# Tuning a minibinder against proteasome subunit alpha

The target was proteasome subunit alpha from Micrococcales.

Target sequence: MYVSPQQQMEDRADFARAGIRRGQPVVFASTTQGIVSLTHNASQSLFKLSEIYDRISWGAVGRYNEFEALRQAGIRYTDTRGYAYERSDVTARGLANMYARTLGELFLSGAKPFEVEIGVAEVGDTPADDRLYQITFDGTLLEHHGLLVLGGNAPDLHLQLQEALPASSRALDETISIIREQLGTTGSHVELALLDRDPHTLRGSHRAFRRLDPQAL

Starting binder: DREIIENLKRFIKYYEKKNPNGDDSEETELPIEFLQVILEELERSDDDDDDDDYIDDDDDEDDYLR

All structures and binding effects described here were computed, not measured.

## The second helix and the chain ends

Following E33N, in the binder's second helix, predicted binding stayed about the same, so the starting design was kept. The glutamate had only grazed target R76 and T80, and the shorter, neutral asparagine found no lasting partner. There was probably little to lose here.

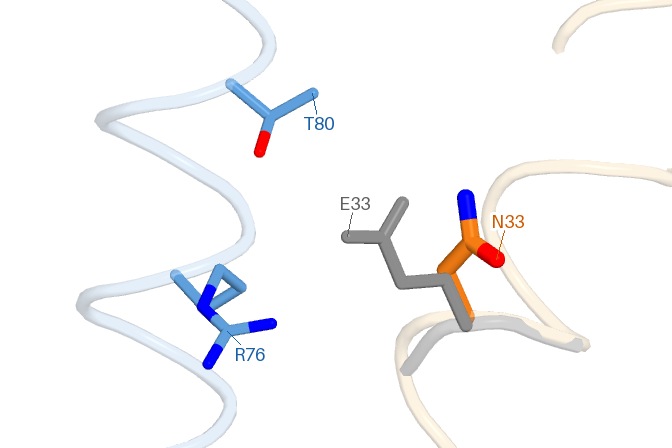
E33N beside target R76 and T80, with the old side chain in gray, the new one in orange and target residues in blue. Here and below, any dashes link polar atoms that lie close in one sampled model; the text counts only contacts that most of the models share.

When D1S+R66L was introduced at the two ends of the starting design, predicted binding improved, making this the best design so far. Serine gave up a salt bridge to target R63 but removed a negative charge near target E66. At the other end, arginine's backbone hydrogen bond to target H40 gave way to a leucine nestled against target L46, K48, Y64 and F67, with backbone hydrogen bonds to K48 and G62. That largely nonpolar patch plausibly suits leucine, though neither substitution was tested alone.

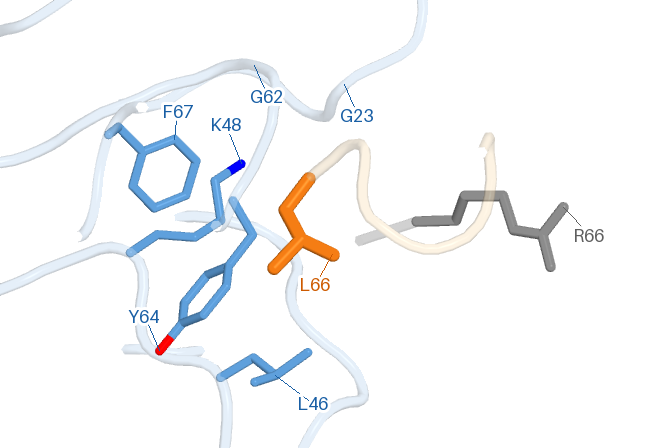
R66L among target L46, K48, G62, Y64 and F67, with the old binder laid onto the new pose.

I38F, in the second helix, lowered predicted binding and was dropped. Isoleucine had rested on target L70, A73 and F114, and phenylalanine also reached A69, T102 and L106. Touching more residues did not help, perhaps because the ring was too bulky for the helix to sit comfortably.

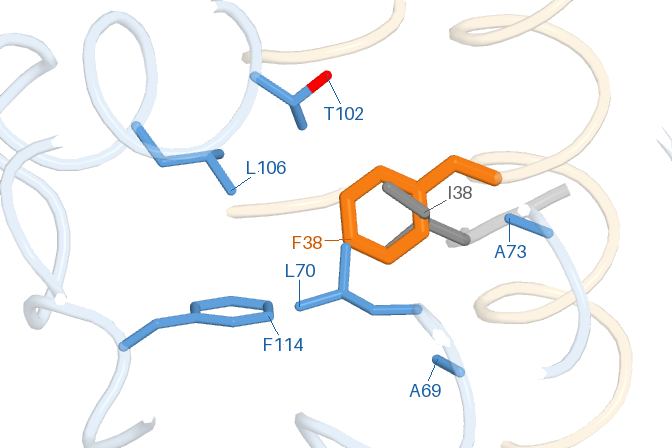
I38F among target A69, L70, A73, T102, L106 and F114.

Once E3S+Y64P was in place, the binder was predicted to hold the target more tightly, and both loop substitutions were carried forward. Serine lost glutamate's hold on target A111 and K112, but binder R2 took over those partners. Proline kept the backbone hydrogen bond to target Y64 and added packing against that residue and target L46. Its ring may have steadied the tail, but the gain belongs to the pair.

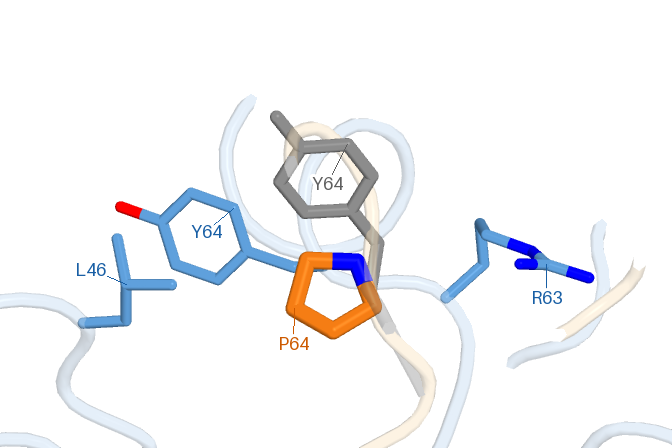
Binder Y64P beside target L46, R63 and Y64.

## Along the second helix

Following E33M+E41Q, the target was expected to be bound about as well as by the best design so far, and the pair was set aside. Methionine lay against target R76 and Y77, where glutamate had made no stable contact, while glutamine kept the packing on target A69 and Q72. The added nonpolar contact brought no evident benefit.

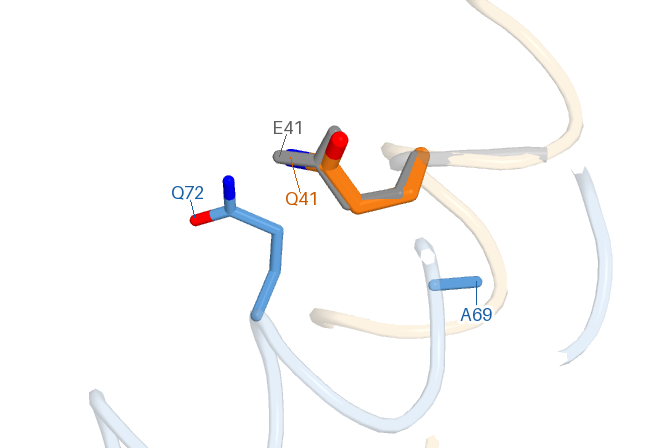
E41Q beside target A69 and Q72.

When P31K was introduced, modelled binding improved, and this mutant became the best design so far. Proline had touched only target M98. Lysine kept that contact, reached target T102 and formed a salt bridge with target E105. The charge pairing is a likely reason, and removing a proline from a helix may also have helped.

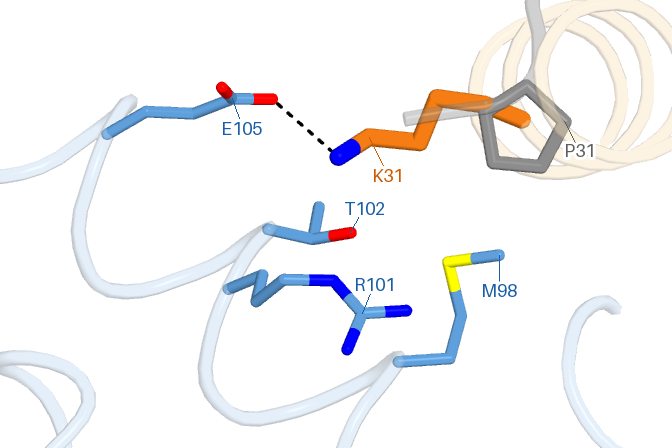
P31K near target M98, R101, T102 and E105.

On its own, E41Q kept predicted binding steady and was not retained. Glutamate and glutamine both leaned on target A69 and Q72, suggesting that the negative charge mattered little here.

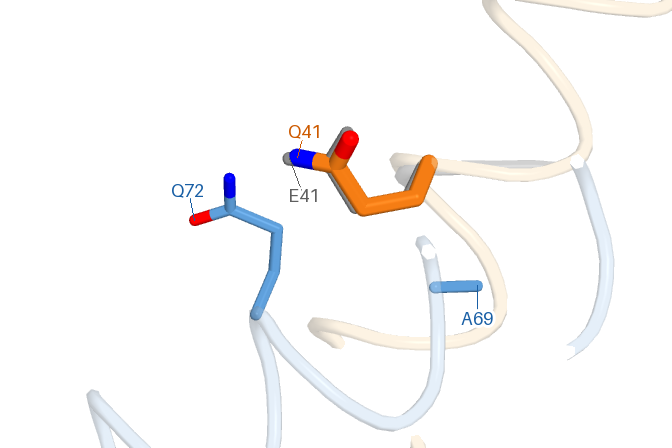
E41Q next to target A69 and Q72.

## The tail and the second helix

Once L65Y was made in the tail, the binder was predicted to bind as before, so leucine stayed. Tyrosine preserved the packing on target G19, R22, G62 and R63 and added hydrogen bonds to target R63 and E115. Nearby, binder D63 lost its hold on target R63, so gains and losses may have cancelled.

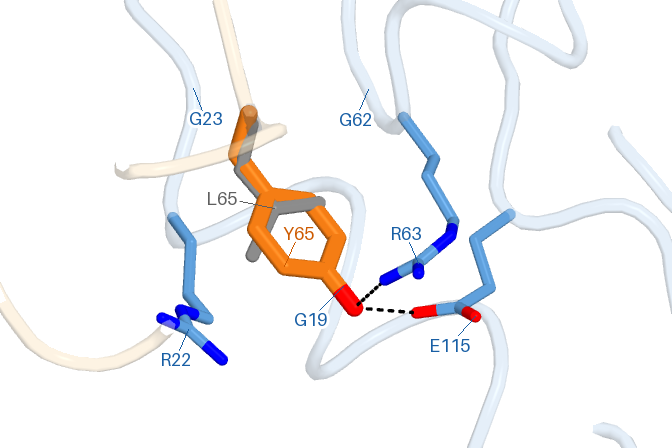
L65Y among target G19, R22, G62, R63 and E115.

Following E33M+I38V, computed binding matched the best design so far, which stayed unchanged. In that design, binder E33 had come to form a salt bridge with target R76 and a hydrogen bond with T80. Methionine traded these for packing on target R76, Y77 and T80. The smaller valine kept target F114 but lost L70 and A73, which seemed tolerable in this pairing.

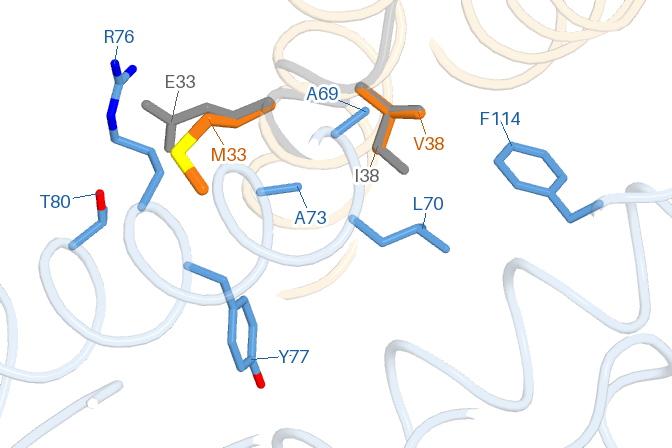
I38V and E33M with target L70, A73, R76, Y77, T80 and F114.

When E33M+L65Y was introduced, predicted binding held steady, and neither substitution was kept. Methionine again exchanged polar bonds for packing around target R76, and tyrosine again hydrogen-bonded to target R63 and E115. Combining them revealed no hidden benefit.

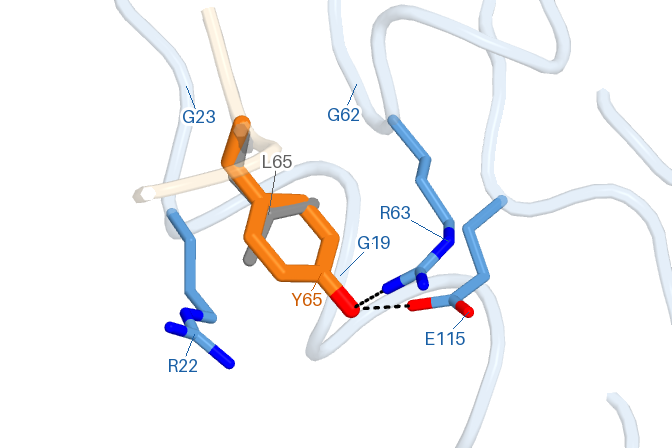
L65Y near target R22, G62, R63 and E115.

L35V+L66R lowered predicted binding and was discarded. Binder position 35, in the second helix, only brushed target T102 with either side chain. Arginine at the tail's tip lost all of leucine's contacts with target L46, K48, G62, Y64 and F67, and the binder shifted on the target. Losing that nonpolar anchor is the likelier cause, although valine's weaker preference for helices could have contributed.

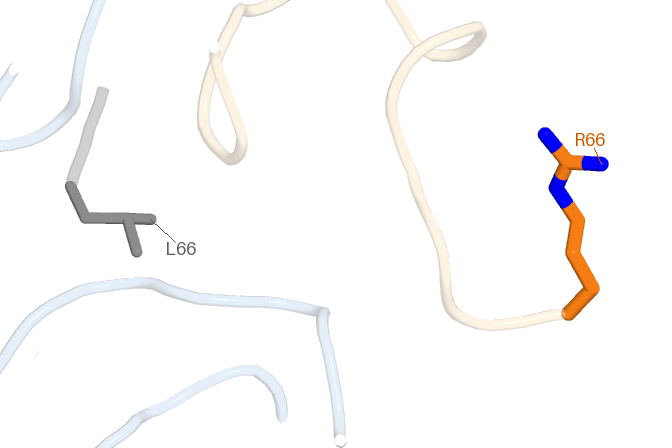
L66R with the old binder laid onto the new pose and no target residue close enough to be drawn.

## The first helix and its leading loop

Once I4Q+F11L was placed in the first helix, the binder was expected to bind as before, and the pair was left out. Glutamine still lay against target K112 and F114, and it hydrogen-bonded to target E66 and the K112 backbone. Leucine kept phenylalanine's contacts with target E105 and L106 but lost S109. Binder R2 also let go, possibly offsetting the new bonds.

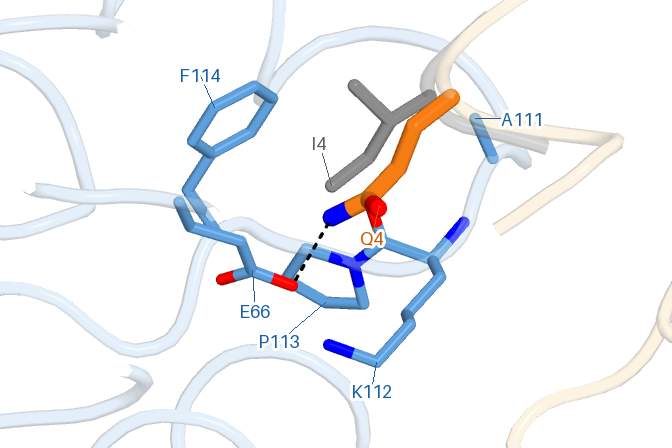
I4Q among target E66, A111, K112, P113 and F114.

Following S3V+L8F, predicted binding was weaker than for the best design so far, and the mutant was rejected. Valine, like serine, hardly reached target A111. In the first helix, phenylalanine added target F114 to leucine's contact with L106, while binder R2 lost its grip on target S109, A111 and K112. The ring may have crowded the interface, but its effect cannot be separated from valine's.

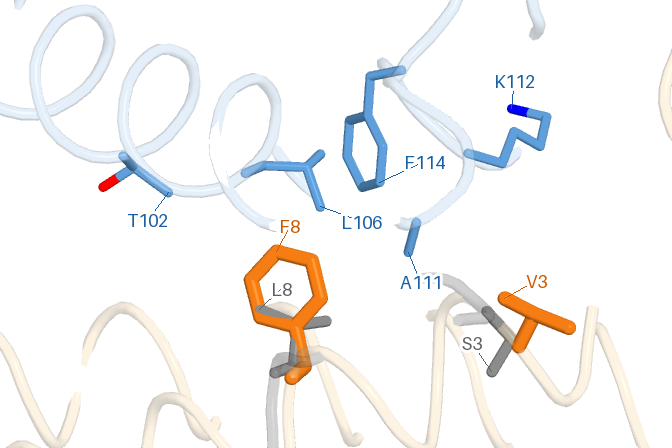
L8F and S3V with target T102, L106, A111, K112 and F114.

When N7A+L65Y was introduced, modelled binding held steady, so the pair was not kept. Alanine removed the first-helix asparagine's hydrogen bonds to target S109 and the L106 backbone, while tyrosine made its usual bonds to target R63 and E115. Either the asparagine contributed little or the two changes balanced.

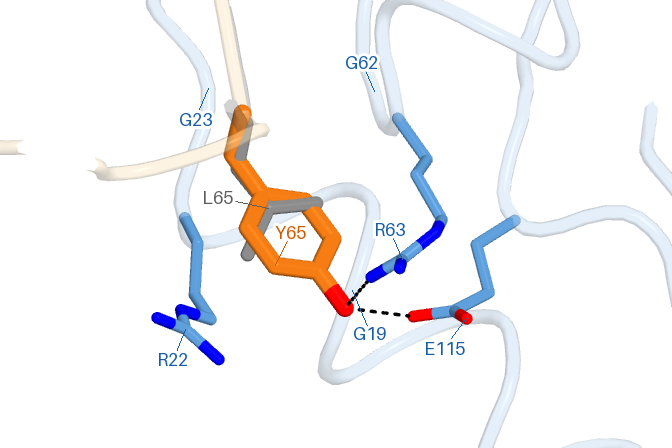
L65Y beside target G19, R22, R63 and E115.

## Across both helices and the tail

Alone, E33M kept predicted binding steady, and glutamate stayed. Methionine's packing on target R76, Y77 and T80 was apparently worth about as much as glutamate's salt bridge and hydrogen bond.

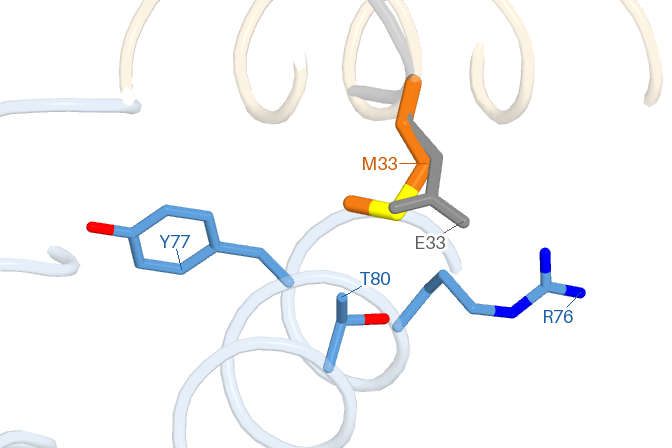
E33M beside target R76, Y77 and T80.

Once I4Q+D49L was made, the binder was computed to bind as before, and neither change was carried forward. Glutamine again added hydrogen bonds to target E66 and K112, while binder S3 replaced R2 against target A111 and K112. Binder position 49, in the acidic loop, had no lasting target contact as either aspartate or leucine.

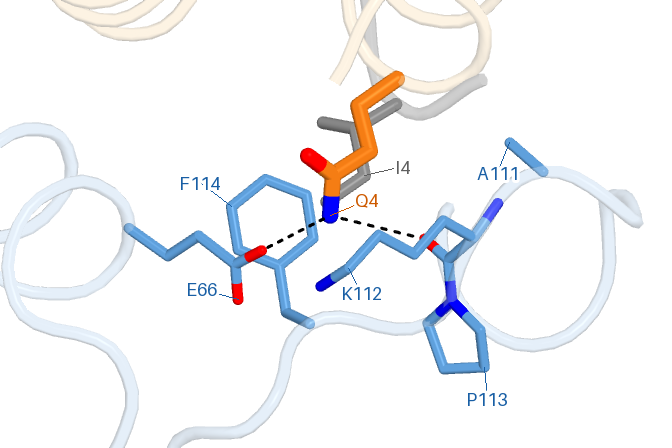
I4Q near target E66, K112 and F114.

Following I38V+L65Y, predicted binding was level with the best design so far, which was retained. Valine again drew back from target L70 and A73, and tyrosine again bonded to target R63 and E115. Since L65Y alone had been neutral, the smaller side chain at binder position 38 probably cost little.

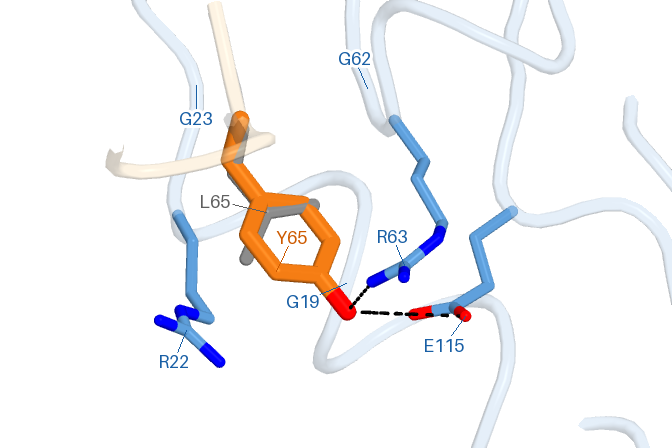
L65Y with target G19, R22, G23, G62, R63 and E115.

## What this target wants from a binder

The best design overall carried D1S+E3S+P31K+Y64P+R66L. It was predicted to bind far better than the start, with a confidently modelled interface.

Final binder: SRSIIENLKRFIKYYEKKNPNGDDSEETELKIEFLQVILEELERSDDDDDDDDYIDDDDDEDDPLL

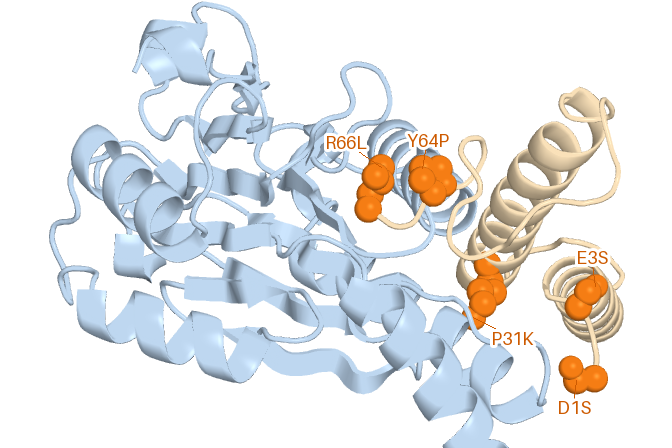
The final complex, with the target in pale blue, the binder in pale orange and side chains that differ from the start as orange spheres.

The predictions favored a tail ending in nonpolar residues. Binder P64 and L66 covered the patch around target L46 and Y64 and were secured by backbone hydrogen bonds, while position 65 accepted leucine or tyrosine. P64 and L66 each arrived with a serine replacing an acidic residue near the N-terminus, so their individual shares remain uncertain.

In the second helix, the predictions favored lysine at position 31, facing target E105, the only gain traced to a single substitution. Binder F34, V37 and I38 supplied hydrophobic packing around target A73, though the first two were never varied. In the first helix, binder I4, L8 and F11 covered target F114 and L106, and glutamine at 4 with leucine at 11 served about equally well.

Binder positions 33 and 41 tolerated the changes tried without rewarding them. The predictions argued against phenylalanine at 38 and, on the evidence of paired substitutions, against phenylalanine at 8 and arginine at 66. They favored moderately sized aliphatic side chains at all three sites.